# Binder notebook: SET domain-containing protein-lysine N-methyltransferase from Archaea

Target sequence: MSMNVIVKKSGIERKGVFAKKDFKEGEVVIIWKPKKIVSKKERKKLPKDEQNHTAPTGDGRYIVMGVPERYVNHSCNPNTYAKNNSSIALNNIRKGEEITCDYSISGIDDWTMKCLCGSKNCRKKVYGNFFKLPKRLQKKYVPYLKDWFKEKFKNKLKEQK
Starting binder sequence: MKKEIYELAREAFKIVFPFVPEEKREEAEKVFEEASKEIYGLHAGIAKVFSYAGDMGEESEEKFFEKLDKLKEALYKLMEEEEKEEKQ

This is the structural model for those sequences.
Amino acid sequence: MSMNVIVKKSGIERKGVFAKKDFKEGEVVIIWKPKKIVSKKERKKLPKDEQNHTAPTGDGRYIVMGVPERYVNHSCNPNTYAKNNSSIALNNIRKGEEITCDYSISGIDDWTMKCLCGSKNCRKKVYGNFFKLPKRLQKKYVPYLKDWFKEKFKNKLKEQK
Amino acid sequence: MKKEIYELAREAFKIVFPFVPEEKREEAEKVFEEASKEIYGLHAGIAKVFSYAGDMGEESEEKFFEKLDKLKEALYKLMEEEEKEEKQ
Repeated sequence: MSMNVIVKKSGIERKGVFAKKDFKEGEVVIIWKPKKIVSKKERKKLPKDEQNHTAPTGDGRYIVMGVPERYVNHSCNPNTYAKNNSSIALNNIRKGEEITCDYSISGIDDWTMKCLCGSKNCRKKVYGNFFKLPKRLQKKYVPYLKDWFKEKFKNKLKEQK
Repeated sequence: MKKEIYELAREAFKIVFPFVPEEKREEAEKVFEEASKEIYGLHAGIAKVFSYAGDMGEESEEKFFEKLDKLKEALYKLMEEEEKEEKQ
């Protein structure tokens, strides 16, 4: 199975992932191949750079992202979301576009980061916790939440209604 | 502090612009002009101009990213100052 994305230099974070072909909405763009899985305690012992390239699995552990997924940059107007160890197209993506995701989707952690993505709806401050997003955005993102996230927070997600 | 941010953005633009293909230069200038209307849009605008550029060579590319990093840090500091003022 050929990789249909390429890592190259980006103005966002010096590296980014770019489409090598057109993708249709719902198409798998990247299949993730994590380096390893670590506990929450082990994650905190990783170098900061490595900690910034982890994602929760829902059972108290974290995957450590490999290439190319670790270079997918954040956007407040993303073109992919993460599910089933994959990056999946939110909309049609043309060849040459940078692959981005919203890091807050399915997030459970207390980190924050500043954002200069340039989208019209840029939040400027991005939270690692999904529930700190504005309620309107939380509702918009429900279809794109990971299965373990939906199950774990089933009651909290119902309160949005 | 805002004057320094605009100067960093202009410097980064001047470094990358000669490496933008001729047919893309008008668009690059327009992207930078539009980005300059909002101070927090400057970094993304320069990043977009960079996406048009061809090979800059190692020296020019490092100078560009040095300026872009300084621009980002200055914008982050501005965000922090504005956040502190809102708490007061």

The structures and the binding outcomes below were all computed from modelled complexes of target and binder; none was measured.

## Step 1. L to A at position 68

For the L to A variant at position 68, predicted affinity for the target stayed level with the starting design, which was the first reference. L68 sat on the binder's helix 4 and packed against the target's G11. The shorter A68 made no lasting contact with the target. Losing that one contact apparently cost little, perhaps because glycine has no side chain and offers a small surface to pack against. The edit was not carried forward.

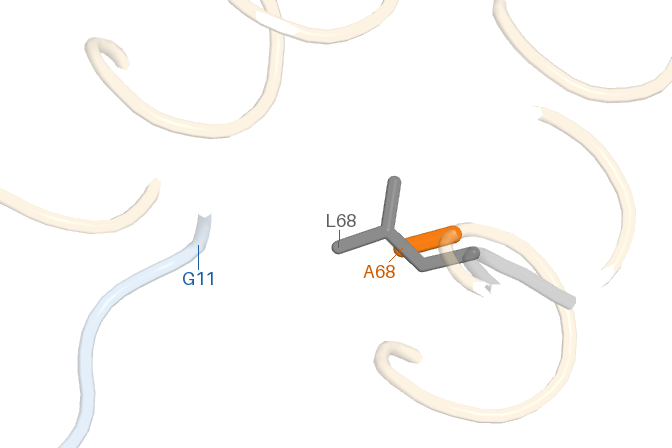
Close-up of L to A at position 68, with the old side chain in gray, the new one in orange and the target's G11 in blue. Each close-up shows one of several predicted models, with close polar atoms joined by dashes; some don't hold up in repeat predictions, and the text doesn't count them.

## Step 2. F to Y at position 65

Owing to F to Y at position 65, the complex was predicted to strengthen, and the variant became the new reference. F65, on helix 4, had packed against the target's S10 and R14. Y65 still packed on R14, and its side chain now formed a hydrogen bond to the backbone of S10. A likely reason is that tyrosine kept the aromatic ring while its hydroxyl gave the polar backbone a partner that phenylalanine could not.

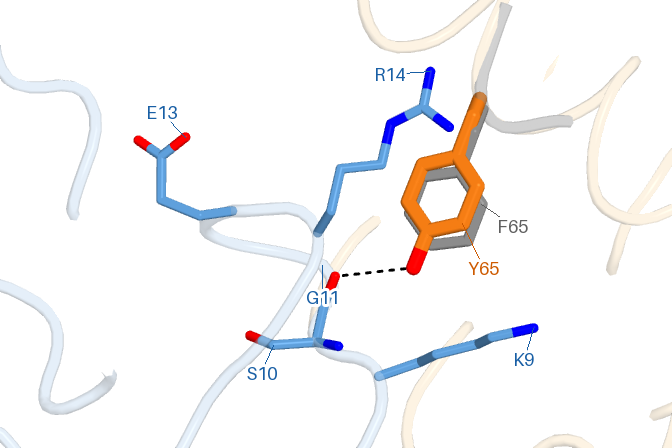
Close-up of F to Y at position 65, with the target's K9, S10, G11, E13 and R14.

## Step 3. F to Y at position 50

Introduced into the binder, F to Y at position 50 gave a predicted affinity that was compromised, so the reference stood. F50 lay on helix 3 and packed against the target's K9 and S10. Y50 packed on the same two residues, so the contacts alone do not explain the loss. One possibility is that the added hydroxyl sat in a place that suited a purely nonpolar ring, since it gained no hydrogen bond in the model. The same exchange had fared differently at position 65, where the hydroxyl did find a partner.

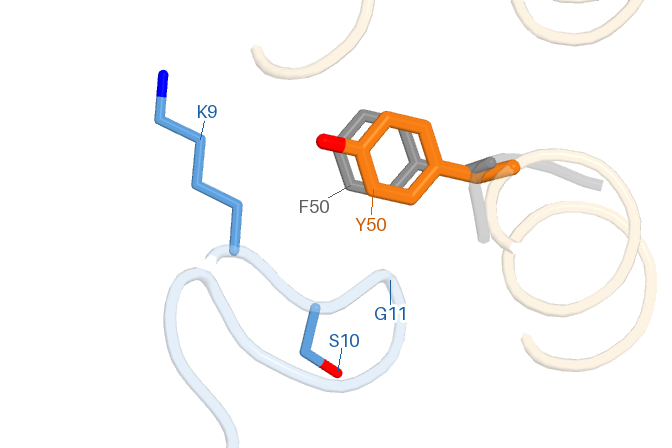
Close-up of F to Y at position 50, with the target's K9, S10 and G11.

## Step 4. L to R at position 75

The binder was altered by L to R at position 75, and its predicted grip on the target was greatly loosened. The reference was kept. L75, on helix 4, had packed against the target's L116, one nonpolar side chain against another. With R75 the model could not settle on a reliable placement, so no new contacts can be read from it. The probable cause is that a long, charged side chain was a poor match for leucine.

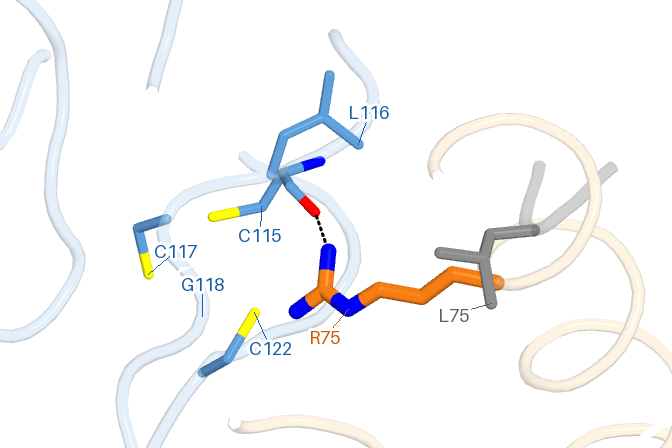
Close-up of L to R at position 75, with the target's C115, L116, C117, G118 and C122.

## Step 5. A to G at position 44 and L to H at position 68

The binder bearing A to G at position 44 and L to H at position 68 was predicted to engage the target more tightly than the reference did, and it took over as the reference. A44, on helix 3, had only grazed the target's L116, C117 and G118; G44 formed a backbone-to-backbone hydrogen bond with L116. On helix 4, H68 kept the packing on G11 and added a side-chain hydrogen bond to that residue's backbone. Both new bonds could plausibly have helped, but the edits came together, so the gain cannot be divided between them.

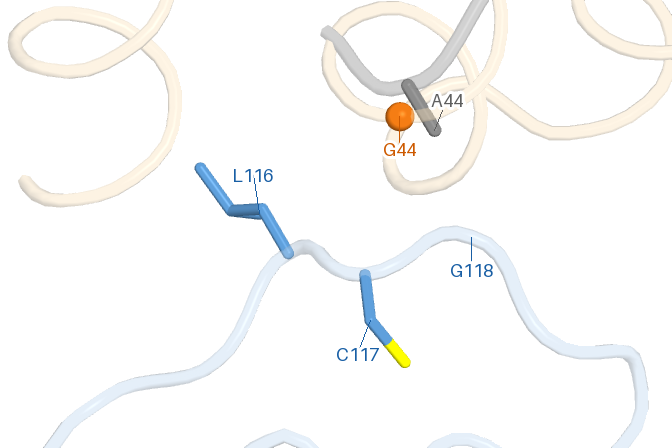
Close-up of A to G at position 44, with the target's L116, C117 and G118.

## Step 6. Y to R at position 76

For the Y to R variant at position 76, predicted affinity for the target fell far below that of the reference, which was retained. Y76, on helix 4, packed against both K114 and L116 of the target. The model gave no trustworthy position for R76. Arginine is long enough to reach across, but it lacks the aromatic ring that had covered both residues, and that may be what was missed.

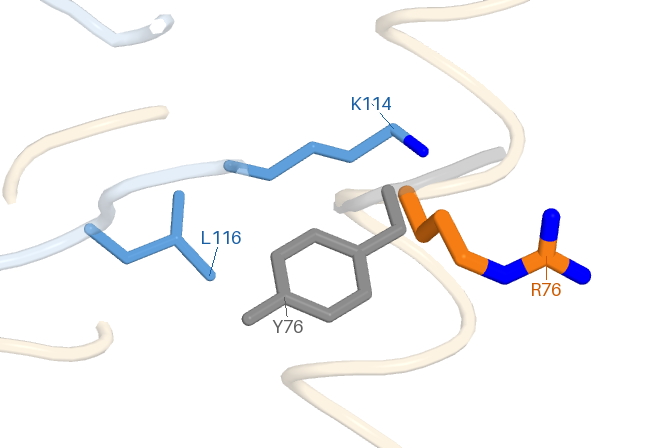
Close-up of Y to R at position 76, the variant laid onto the earlier design's pose, with the target's K114 and L116.

## Step 7. H to F at position 43

Owing to H to F at position 43, the complex was predicted to strengthen, and this variant became the reference. H43, on helix 3, had been packing against the target's L116. F43 packed against L116 and I12 together. Both are nonpolar, so a nonpolar ring was probably a better match for them than the more polar histidine.

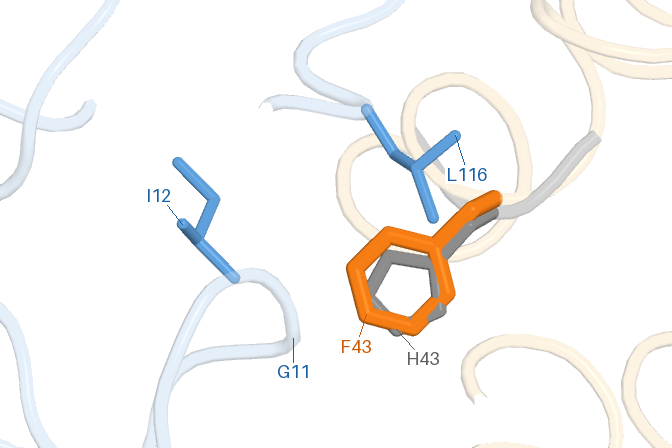
Close-up of H to F at position 43, with the target's G11, I12 and L116.

## Step 8. A to P at position 47

Introduced into the binder, A to P at position 47 gave a predicted affinity that was severely compromised, and the reference did not change. A47 sat on helix 3, where it packed against the target's G11 and I12. The variant's interface could not be modelled reliably. Proline tends to disrupt helices, so the damage may have come from the backbone rather than from the side chain's own contacts.

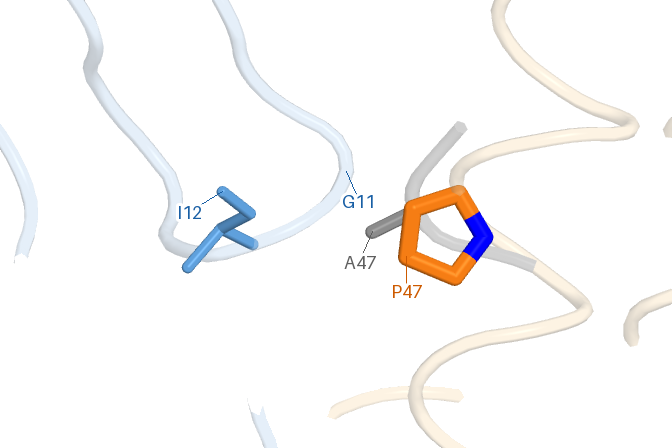
Close-up of A to P at position 47, with the target's G11 and I12.

## Step 9. Y to F at position 40

The binder was altered by Y to F at position 40, and its predicted grip on the target was kept as it was. The edit was not adopted. Y40, on helix 3, packed against the target's K124, and F40 did the same. The two side chains differ only by a hydroxyl, which seems to have contributed little here; the ring was common to both.

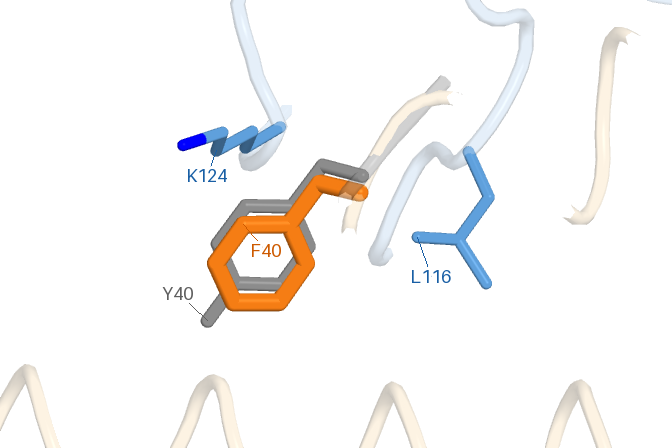
Close-up of Y to F at position 40, with the target's L116 and K124.

## Step 10. Y to E at position 76

The binder bearing Y to E at position 76 was predicted to engage the target far less tightly than the reference did, so the reference remained. E76 still packed on the target's K114 but lost L116. The binder also shifted in the model, and K72 and M79, both on helix 4, lost their packing on L116. Glutamate's charge is opposite to that of K114, yet this did not rescue the variant. As with arginine at this position, the missing aromatic ring is the likelier explanation.

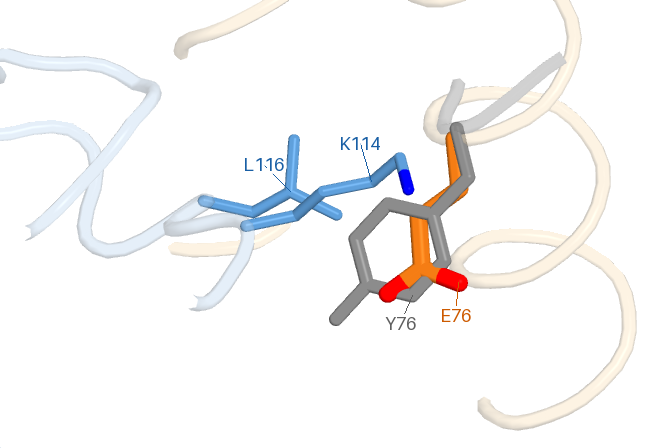
Close-up of Y to E at position 76, with the target's K114 and L116.

## Step 11. E to Q at position 38 and E to K at position 61

For the variant with E to Q at position 38 and E to K at position 61, predicted affinity for the target fell far below the reference, which was kept. E38, in a loop, had no lasting contact with the target, and neither did Q38. E61, on helix 4, had packed on the target's K9 and formed a salt bridge with it; K61 scarcely met K9. F50 also lost its packing on G11. Placing lysine opposite lysine swapped attraction for repulsion, which makes position 61 the likelier source of the loss, though the pair was not tested separately.

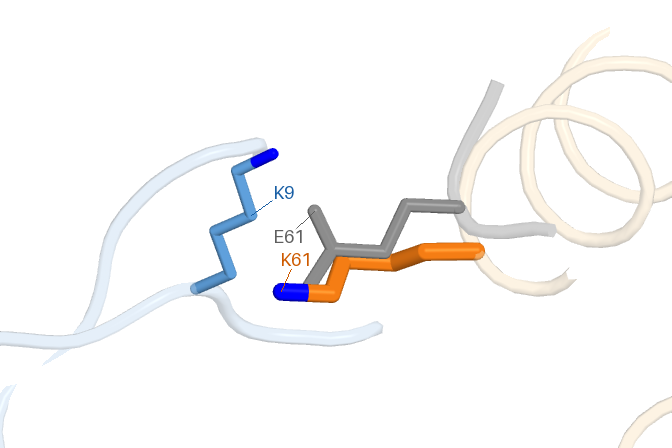
Close-up of E to K at position 61, with the target's K9.

## Step 12. F to M at position 43

Owing to F to M at position 43, the complex was predicted to weaken, and the reference stayed in place. M43 kept the packing on the target's L116 but lost I12. Elsewhere, E61 no longer packed on K9, H68 on G11 or K72 on L116. Methionine is nonpolar too, so the flat aromatic ring probably mattered in addition to the lack of polarity.

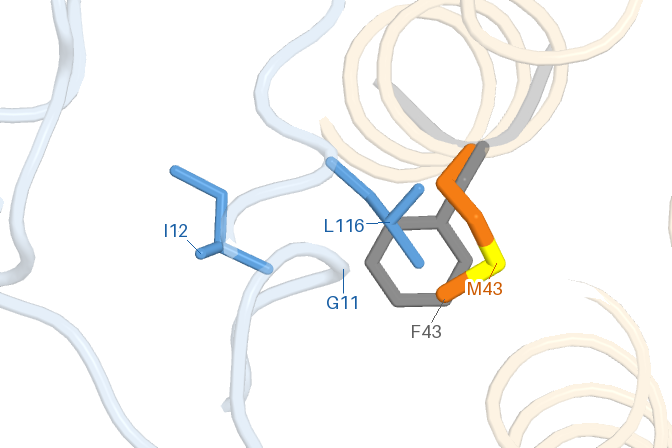
Close-up of F to M at position 43, with the target's G11, I12 and L116.

## Step 13. G to S at position 41

Introduced into the binder, G to S at position 41 gave a predicted affinity that was conserved. The reference was left unchanged. G41, on helix 3, lightly touched the target's G118, and S41 touched it just as lightly. A small side chain at the margin of the interface had little to gain or lose.

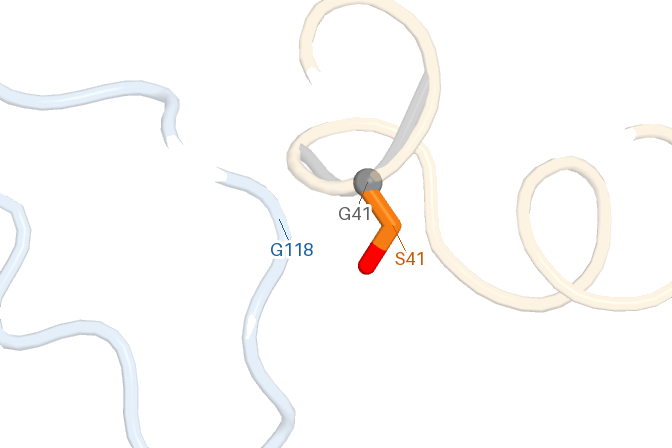
Close-up of G to S at position 41, with the target's G118.

## Step 14. S to A at position 60 and E to D at position 80

The binder was altered by S to A at position 60 and E to D at position 80, and its predicted grip on the target was kept as it was. Neither edit was carried forward. Position 60, on helix 4, had no lasting contact with the target before or after. E80, also on helix 4, had packed on K114 and formed a salt bridge with it; the shorter D80 lost the packing but held the salt bridge. The retained negative charge may account for the level result.

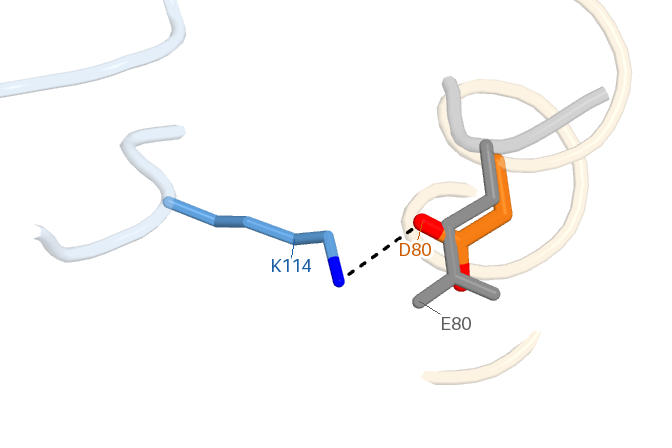
Close-up of E to D at position 80, with the target's K114.

## Step 15. Y to L at position 76 and E to Q at position 80

The binder bearing Y to L at position 76 and E to Q at position 80 was predicted to engage the target far less tightly than the reference did, and the reference held. Y76 had packed on K114 and L116, and E80 had packed on K114 and paired with its charge. Neither new side chain could be placed reliably. The variant lost both an aromatic ring and a negative charge, and the model cannot say how much each loss mattered.

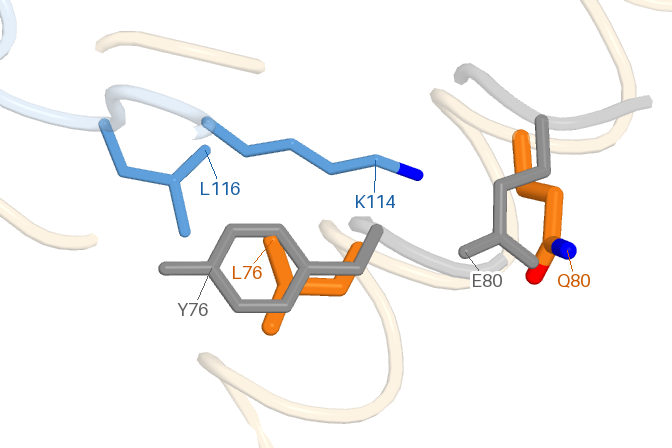
Close-up of Y to L at position 76 and E to Q at position 80, with the target's K114 and L116.

## Step 16. Y to K at position 40

For the Y to K variant at position 40, predicted affinity for the target fell far below the reference, which was not replaced. K40 still packed on the target's K124, but A47 lost I12, H68 lost G11 and K72 lost L116. Lysine brought a positive charge up to another lysine and removed the ring that tyrosine and phenylalanine share, so repulsion probably contributed.

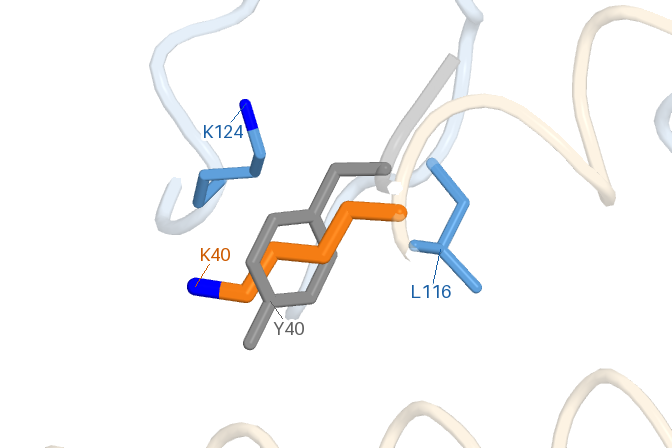
Close-up of Y to K at position 40, with the target's L116 and K124.

## The final design

The best design overall was the one reached in step 7, carrying G44, H68, F43 and Y65. Its affinity was predicted to be far better than that of the starting design, and its interface was modelled with confidence.

Final binder sequence: MKKEIYELAREAFKIVFPFVPEEKREEAEKVFEEASKEIYGLFGGIAKVFSYAGDMGEESEEKFYEKHDKLKEALYKLMEEEEKEEKQ

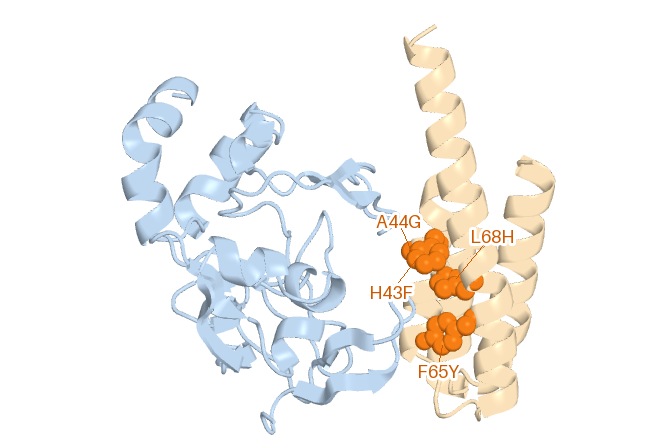
The whole final complex, with the target in pale blue, the binder in pale orange and the side chains that differ from the start as orange spheres.

## What this target wants from a binder

The predictions favor two neighboring helices that cover the target's nonpolar I12 and L116 and place acids beside its lysines.

At position 43 they favor phenylalanine, ahead of both histidine and methionine. At 76 they favor tyrosine: arginine and glutamate each did badly alone, as did leucine alongside a second edit. Position 40 accepts either tyrosine or phenylalanine but not lysine. Position 75 favors leucine over arginine, and position 50 favors phenylalanine over tyrosine.

Polar groups appear to help where they meet the target's backbone. Y65 does so at S10, and H68 may do so at G11, although H68 arrived together with G44 and its own share is unknown. Alanine at 68 was tolerated in the starting design.

Acids suit positions 61 and 80, which face K9 and K114. At 80, aspartate appeared to serve as well as glutamate. The evidence against lysine at 61 and glutamine at 80 comes only from paired edits.

What the predictions advise against is proline at position 47 in helix 3, positive charge brought up to the target's lysines, and the loss of aromatic rings at 40, 43 and 76.